# Fitting a nanobody to an archaeal adenylyltransferase

An arginine sits in a loop near the N-terminus of nicotinamide-nucleotide adenylyltransferase from *Aeropyrum pernix*, offering a binder positive charge, hydrogen bond donors and a long side chain to lean against.

Target sequence: MKRLLVVGRFQPPHLGHLHTIKWALGRAEEVIVVVGSAQESYTLENPMTAGERVHALRLMLEELDDWCRRLMIAPVPDIAMNKVWVQYLKMLLPPFDGVVSGNELVLMLFEDMGLAALRPPMFRRGECSGTRIRRLMASGESGWEDCLHPQVRRYVEEIGLPERLRRLQEMR

Starting nanobody: QLQLVESGGGLVQAGGSMRLSCAASRNLNNAYMGWHRQAPGKQRELVAKIYDGEPDYADSVKGRFTISRDNTKNTVYLQMNSLKVEDTAVYYCAALHPLGKPVYWGQGTQVTVSS

Predicted starting complex, target first:
């Protein structure tokens, strides 16, 4: 295929995302990493800005062969009409042939539009989910560090993401 | 097209329990699923959501309500215990976009809690 999407919030980017992106690169010439909810930041579910997420993704992905030519990172804001979400992506992104996702609703939305919908292998899903990583950071617990690429881990520590999440939880 | 069908609503006395079910017409494993409710004269509000086995609850229902899912049946449940009159509402099942926004809604099921 020419171009496939990988969609996520990347709050933060983790090794599960990396494995999905690498798997997608085995099936298309180019992969667009779509950073969803790009307008969201400084909430418990979306603590990082889109800029921070784009930077963290670059740190994670720059070690991949030919990454400048084969990878695009595109922040995309939400829209109110969620059922037209795939058509919205077509307006914002270069032409794409489909999506790689473990999310069955995403796969269904692409299939219903006549696009390719590929289900990647799961990588440590129960251990390294964005929700679990953020929960552990907010509570001051360990166990999230091994879920991140070393460069991403360094970056989230440098920007104080665990402390940001703790402060956001206290403001609830 | 995806259909979500709620069942299990009805009349219950305060302090009682009730279990709601939401059957999906297609496989929604690994999708965000949620329960919302709308009381008369109020805006629809999130009650509970679940993703990858991780539940999350509104503060008003924490400790009383439990969301769960059975992926073999494409069904999401809301177990409601210690019901209060203020829990009276139409309860809606939703399938959520990976970004957390509702995409599909069920028809709703009425839950009425009498004193």
């Amino acid at each position: 295929m020419k171009r496939l999407l990988v969609v996520g919030r990347f709050q933060p980017p983790h090794l599960g995302h990396l494995h999905t992106i690498k798997w997608a690169l085995g099936r298309a010439e180019e992969v667009i990493v779509v950073v969803g909810s790009a307008q969201e930041s400084y909430t418990l579910e979306n603590p990082m800005t889109a800029g921070e997420r784009v930077h963290a993704l670059r740190l994670m992905l720059e070690e991949l062969d030919d990454w400048c030519r084969r990878l695009m990172i595109a922040p995309v804001p939400d829209i109110a009409m969620n059922k037209v979400w795939v058509q919205y992506l077509k307006m914002l992104l270069p032409p794409f042939d489909g999506v790689v996702s473990g999310n069955e609703l995403v796969l269904m939305l692409f299939e219903d539009m006549g696009l390719a919908a590929l289900r990647p292998p799961m990588f440590r899903r129960g251990e390294c989910s964005g929700t679990r990583i953020r929960r552990l950071m907010a509570s001051g617990e360990s166990g999230w560090e091994d879920c991140l690429h070393p460069q991403v881990r360094r970056y989230v520590e440098e920007i104080g993401l665990p402390e940001r999440l703790r402060r956001l939880q206290e403001m609830r | 097209q995806l259909q979500l069908v709620e069942s299990g609503g009805g009349l219950v006395q305060a302090g009682g329990s009730m279990r709601l079910s939401c059957a999906a017409s297609r496989n929604l494993n690994n999708a965000y699923m949620g329960w919302h409710r709308q009381a008369p004269g109020k805006q629809r509000e999130l009650v509970a959501k679940i993703y990858d086995g991780e539940p999350d609850y509104a503060d008003s229902v924490k400790g009383r309500f439990t969301i769960s899912r059975d992926n073999t049946k494409n069904t999401v449940y809301l177990q409601m215990n210690s019901l209060k009159v203020e829990d009276t509402a139409v309860y809606y099942c939703a399938a959520l976009h990976p970004l957390g926004k509702p995409v599909y809604w069920g028809q709703g099921t009425q839950v009425t809690v009498s004193s």

Numbering is sequential along each chain, without an antibody scheme. The arginine, target R9, initially hydrogen bonds to binder Y32 in CDR1, the first of three binding loops. Each candidate mutates the running best and is compared with it. All structures and binding outcomes here are computed predictions, not measurements.

## 1. L28Y + D56S

L28Y + D56S appears to impair predicted binding severely. In CDR1, L28 rests against target L105, while in CDR2, D56 lies near the like charge of target E45. Serine should ease that repulsion, but the candidate has no reliable pose, so contacts cannot explain the loss.

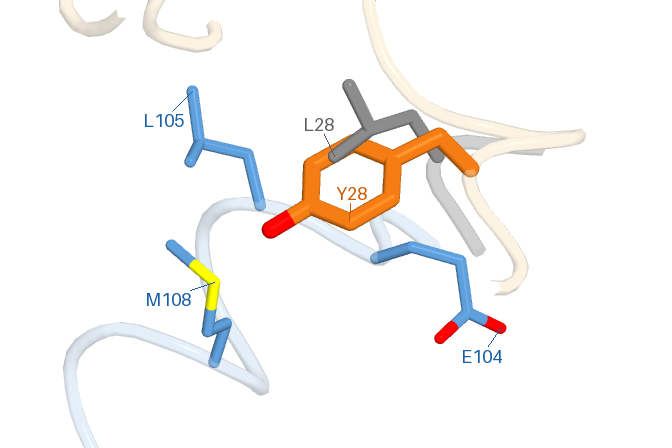
Binder mutation L28Y, with the old side chain in gray, the new one in orange, and target E104, L105 and M108 in blue. These views use one predicted model apiece and draw its polar contacts as dashes; the text goes by what most predictions agree on, which may be fewer bonds.

## 2. D52N + L96Y

Modeling suggests that, upon D52N + L96Y, the binder loses affinity. D52 in CDR2 forms a salt bridge with target R125, which neutral asparagine cannot make. L96 in CDR3 only grazes target L105. With the new pose uncertain, either lost charge or added bulk could be responsible.

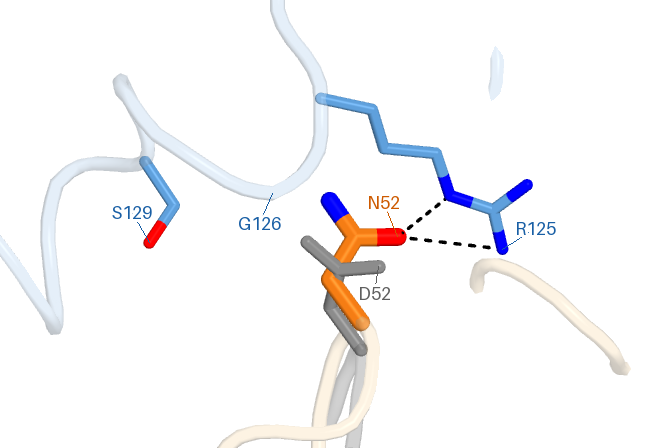
Binder mutation D52N with target R125, G126 and S129.

## 3. Y32D + H97N

The Y32D + H97N variant is predicted to bind far better and becomes the running best. Binder position 32 switches its hydrogen bond from target R9 to N103. In CDR3, asparagine gives up the histidine's packing and hydrogen bond with target W85.

Meanwhile, binder Y51 takes over contact with target R9, and binder D52 trades its salt bridge for a hydrogen bond to the target's G130 backbone. The smaller side chains may let CDR2 settle more favorably, though neither mutation can be credited alone.

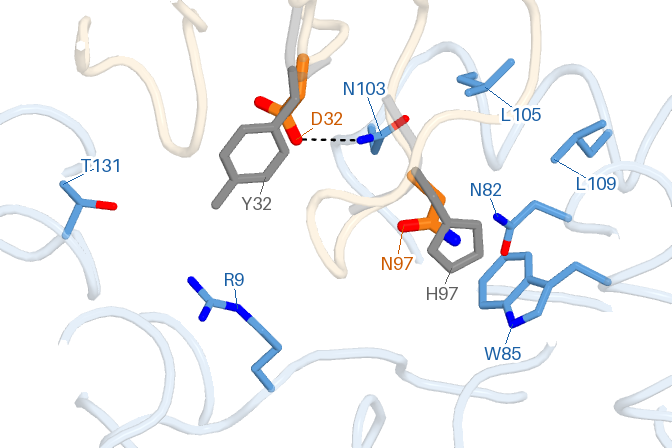
Binder mutations Y32D + H97N with target R9, W85, N103 and nearby residues.

## 4. N30D + D56R

With N30D + D56R, the modeled interaction suffers. CDR1 position 30 exchanges a hydrogen bond to target R125 for salt bridges with R119 and R125, but its new charge lies near target E104. Binder position 56 swaps one like-charged neighbor, target E45, for another, R134. On this mixed surface, repulsion may outweigh the new attractions.

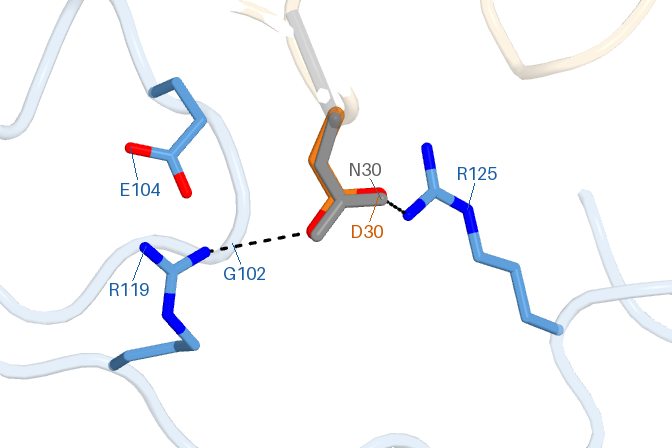
Binder mutation N30D with target E104, R119 and R125.

## 5. D52S + L96M

D52S + L96M appears to weaken computed binding. In the running best, D52 hydrogen bonds to target G130 and T131 at the start of a helix, a setting that generally suits a carboxylate. Serine loses these bonds, and binder Y51 releases target R9. Binder position 96 stays peripheral, making CDR2 the likelier source of the loss.

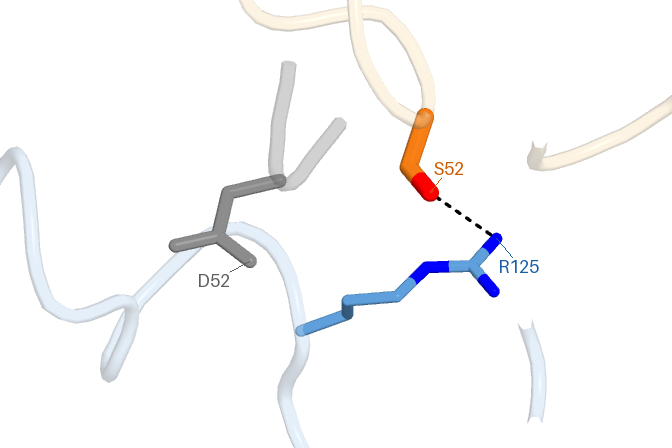
Binder mutation D52S near target R125, with the old binder superimposed on the new pose.

## 6. N27K + Y51W

Upon N27K + Y51W, the binder roughly retains its modeled affinity, and the running best stands. CDR1 position 27 skims target E104 with either residue. In CDR2, tryptophan loses the tyrosine's hydrogen bond to target R9 but lies against both R9 and E45, plausibly an even trade.

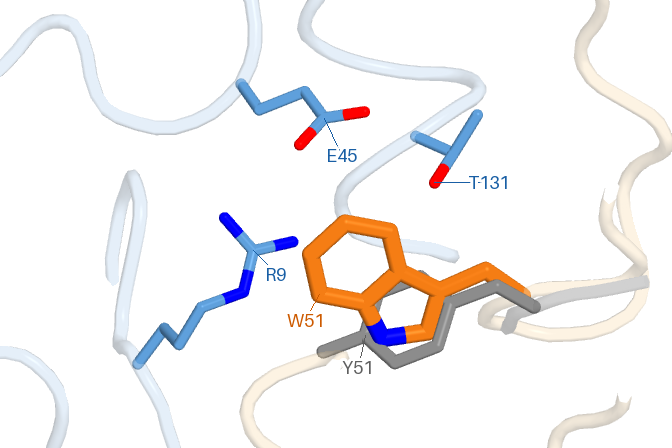
Binder mutation Y51W with target R9, E45 and T131.

## 7. E54R + L96F

The E54R + L96F variant is predicted to bind far worse. E54 in CDR2 touches target T131 and pairs with R135, so reversing its charge could turn attraction into repulsion. Phenylalanine also enlarges a marginal CDR3 residue. No dependable pose emerges to support either explanation.

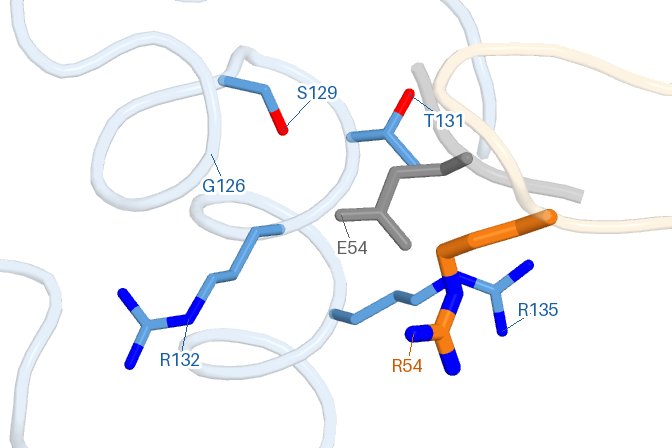
Binder mutation E54R with target T131, R132 and R135.

## 8. D32S + V103W

With D32S + V103W, the computed interaction is essentially unaffected, and neither mutation is kept. Serine drops the aspartate's hydrogen bond to target N103. In CDR3, tryptophan keeps the valine's contacts with target N82, L105 and L109, leaves K83, and reaches W85 and V106. Broader hydrophobic contact may offset polar losses.

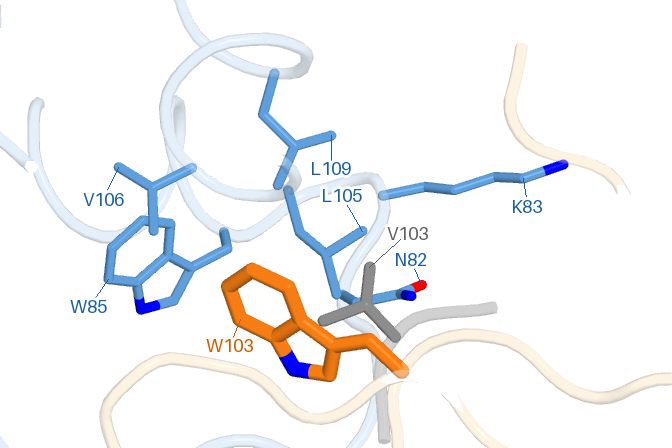
Binder mutation V103W with target N82, K83, W85, L105, V106 and L109.

## 9. G53R + Y104H

G53R + Y104H appears to reduce predicted binding. Y104 in CDR3 spreads across target K83, L105, M108 and L109, whereas the smaller, more polar histidine holds no stable contact. The new CDR2 arginine merely brushes target G126. Uncovering the hydrophobic helix face is a plausible cost, though losing glycine may also matter.

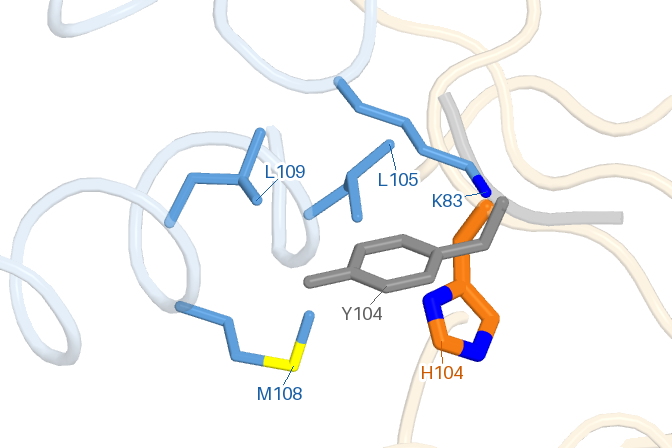
Binder mutation Y104H with target K83, L105, M108 and L109.

## 10. D32S + G53F

Modeling suggests that D32S + G53F costs the binder much of its affinity. Serine again loses the bond to target N103, while phenylalanine, like glycine, hardly meets target R125. The flanking binder residues Y51 and D52 lose their bonds to target R9 and G130, respectively. Since candidate 8 tolerates D32S, bulk at position 53 may be distorting CDR2, although V103W could have masked a cost there.

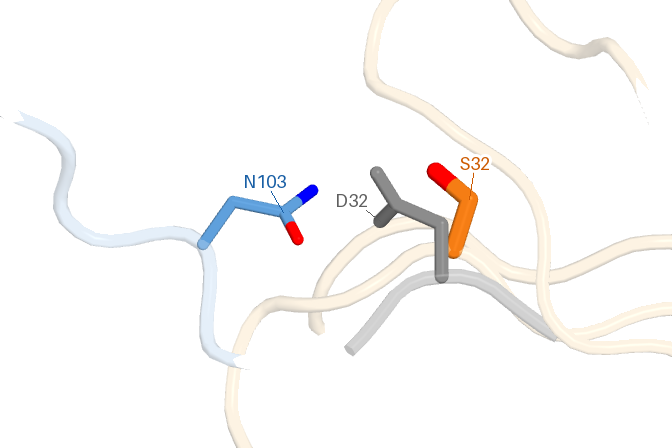
Binder mutation D32S with target N103.

## 11. Y51D + V103G

The Y51D + V103G variant is expected to bind worse. Aspartate replaces the tyrosine's contacts with salt bridges to target R9 and R134 and hydrogen bonds to T131, but it lies near target E45, and binder D52 loses its own T131 bonds. Glycine abandons the valine's packing against target K83, L105 and L109. The new ion pairs apparently cannot repay these costs.

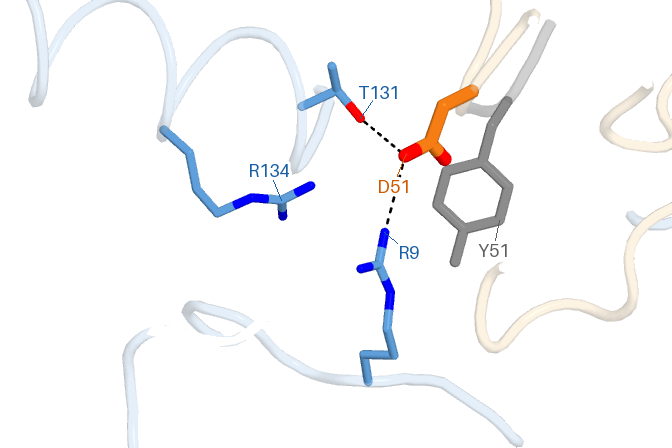
Binder mutation Y51D with target R9, T131 and R134.

## 12. R26H + D52H

With R26H + D52H, the predicted interaction suffers badly. R26 in CDR1 lies along target M108 and pairs with D112, while histidine scarcely reaches M108. Histidine at binder position 52 forfeits the hydrogen bonds to target G130 and T131. Both loops seem to lose an anchor.

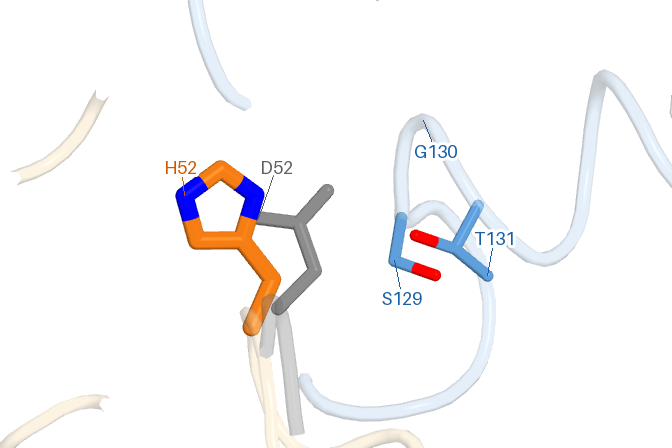
Binder mutation D52H with target S129, G130 and T131.

## 13. L28F + Y104I

L28F + Y104I appears to have little effect on predicted binding and is not carried forward. Phenylalanine turns the leucine's glancing contact with target E104 and L105 into packing. Isoleucine keeps only target L105 from the tyrosine's broad footprint. A gain in CDR1 may balance a loss in CDR3.

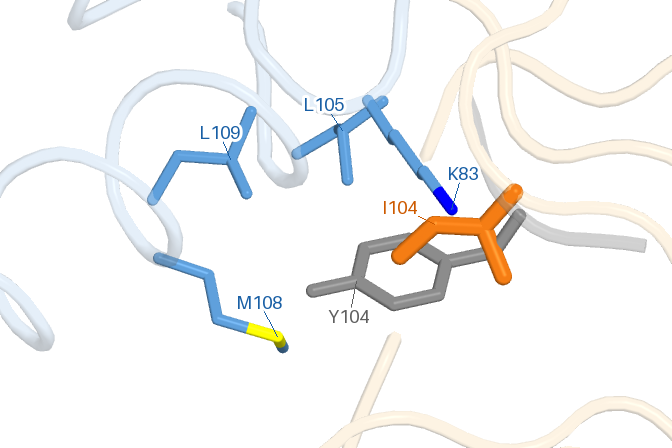
Binder mutation Y104I with target K83, L105, M108 and L109.

## 14. Y51E + P102V

Modeling suggests that, upon Y51E + P102V, the binder gains greatly in affinity, making this the running best. Glutamate replaces the tyrosine's hydrogen bond and packing with a salt bridge to target R9, despite the nearby target E45. In CDR3, valine preserves the proline's backbone hydrogen bond to target N82, and the backbone of binder P98 gains one to target R9.

Unlike candidate 11, this design pairs an acid with the arginine while keeping binder V103 packed and D52 bonded to target T131. That may explain the difference, but glutamate's longer reach or the removal of a rigid proline could also contribute.

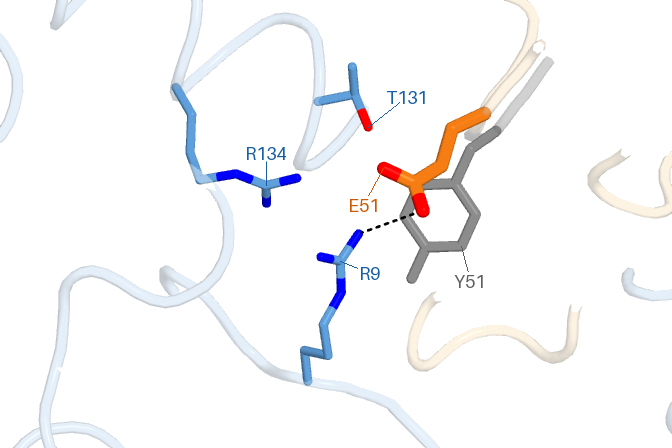
Binder mutation Y51E with target R9, T131 and R134.

## 15. D52A + Y104M

The D52A + Y104M variant is predicted to bind much more weakly. Alanine's methyl group cannot reproduce the aspartate's hydrogen bonds to target T131. Methionine finds no lasting contact where tyrosine covers target K83, L105 and M108, suggesting that hydrophobicity alone is insufficient there.

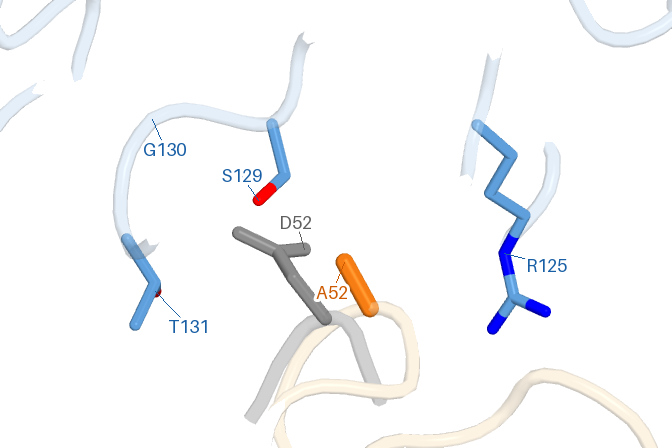
Binder mutation D52A with target R125, S129, G130 and T131.

## 16. N30W + L96D

With N30W + L96D, the computed interaction suffers greatly. Tryptophan still rests on target R125 but lacks the asparagine's hydrogen bonds to it. Aspartate places a charge near hydrophobic target L105, and CDR3 contacts shift: binder L99 gains packing, but P98 releases target R9 and V106, and binder K101 loses its salt bridge to target D78. Either mutation could drive the decline.

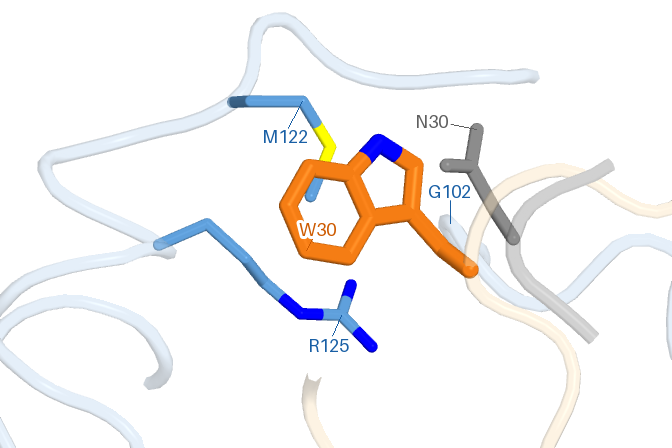
Binder mutation N30W with target G102, M122 and R125.

## What this target wants from a binder

The overall best is candidate 14, carrying Y32D + Y51E + H97N + P102V. It has a confidently modeled interface and is predicted to bind far better than the start.

Final sequence: QLQLVESGGGLVQAGGSMRLSCAASRNLNNADMGWHRQAPGKQRELVAKIEDGEPDYADSVKGRFTISRDNTKNTVYLQMNSLKVEDTAVYYCAALNPLGKVVYWGQGTQVTVSS

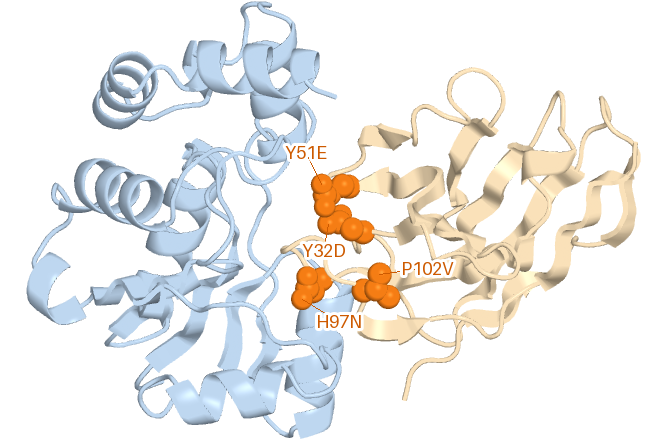
The final complex, with the target in pale blue, the binder in pale orange and side chains that differ from the start as orange spheres.

The predictions favor an acidic CDR2, with E51 pairing with target R9, D52 hydrogen bonding to target T131, and E54 pairing with target R135. They also favor hydrophobic cover for the target helix bearing L105, M108 and L109, supplied by binder L28, V103 and Y104. Larger aromatics appear tolerable at positions 28 and 103. In CDR1, R26 and N30 provide polar anchors to target D112 and R125, while in CDR3, P98 and L99 meet target R9.

Because mutations come in pairs, individual preferences remain inferences: binder D32 is favored together with N97, and E51 with V102. On that evidence, the predictions disfavor replacing binder D52, enlarging G53, putting arginine at position 54 or 56, and stripping the side chain from V103. Even peripheral L96 seems best left alone, since every candidate that alters it loses predicted affinity.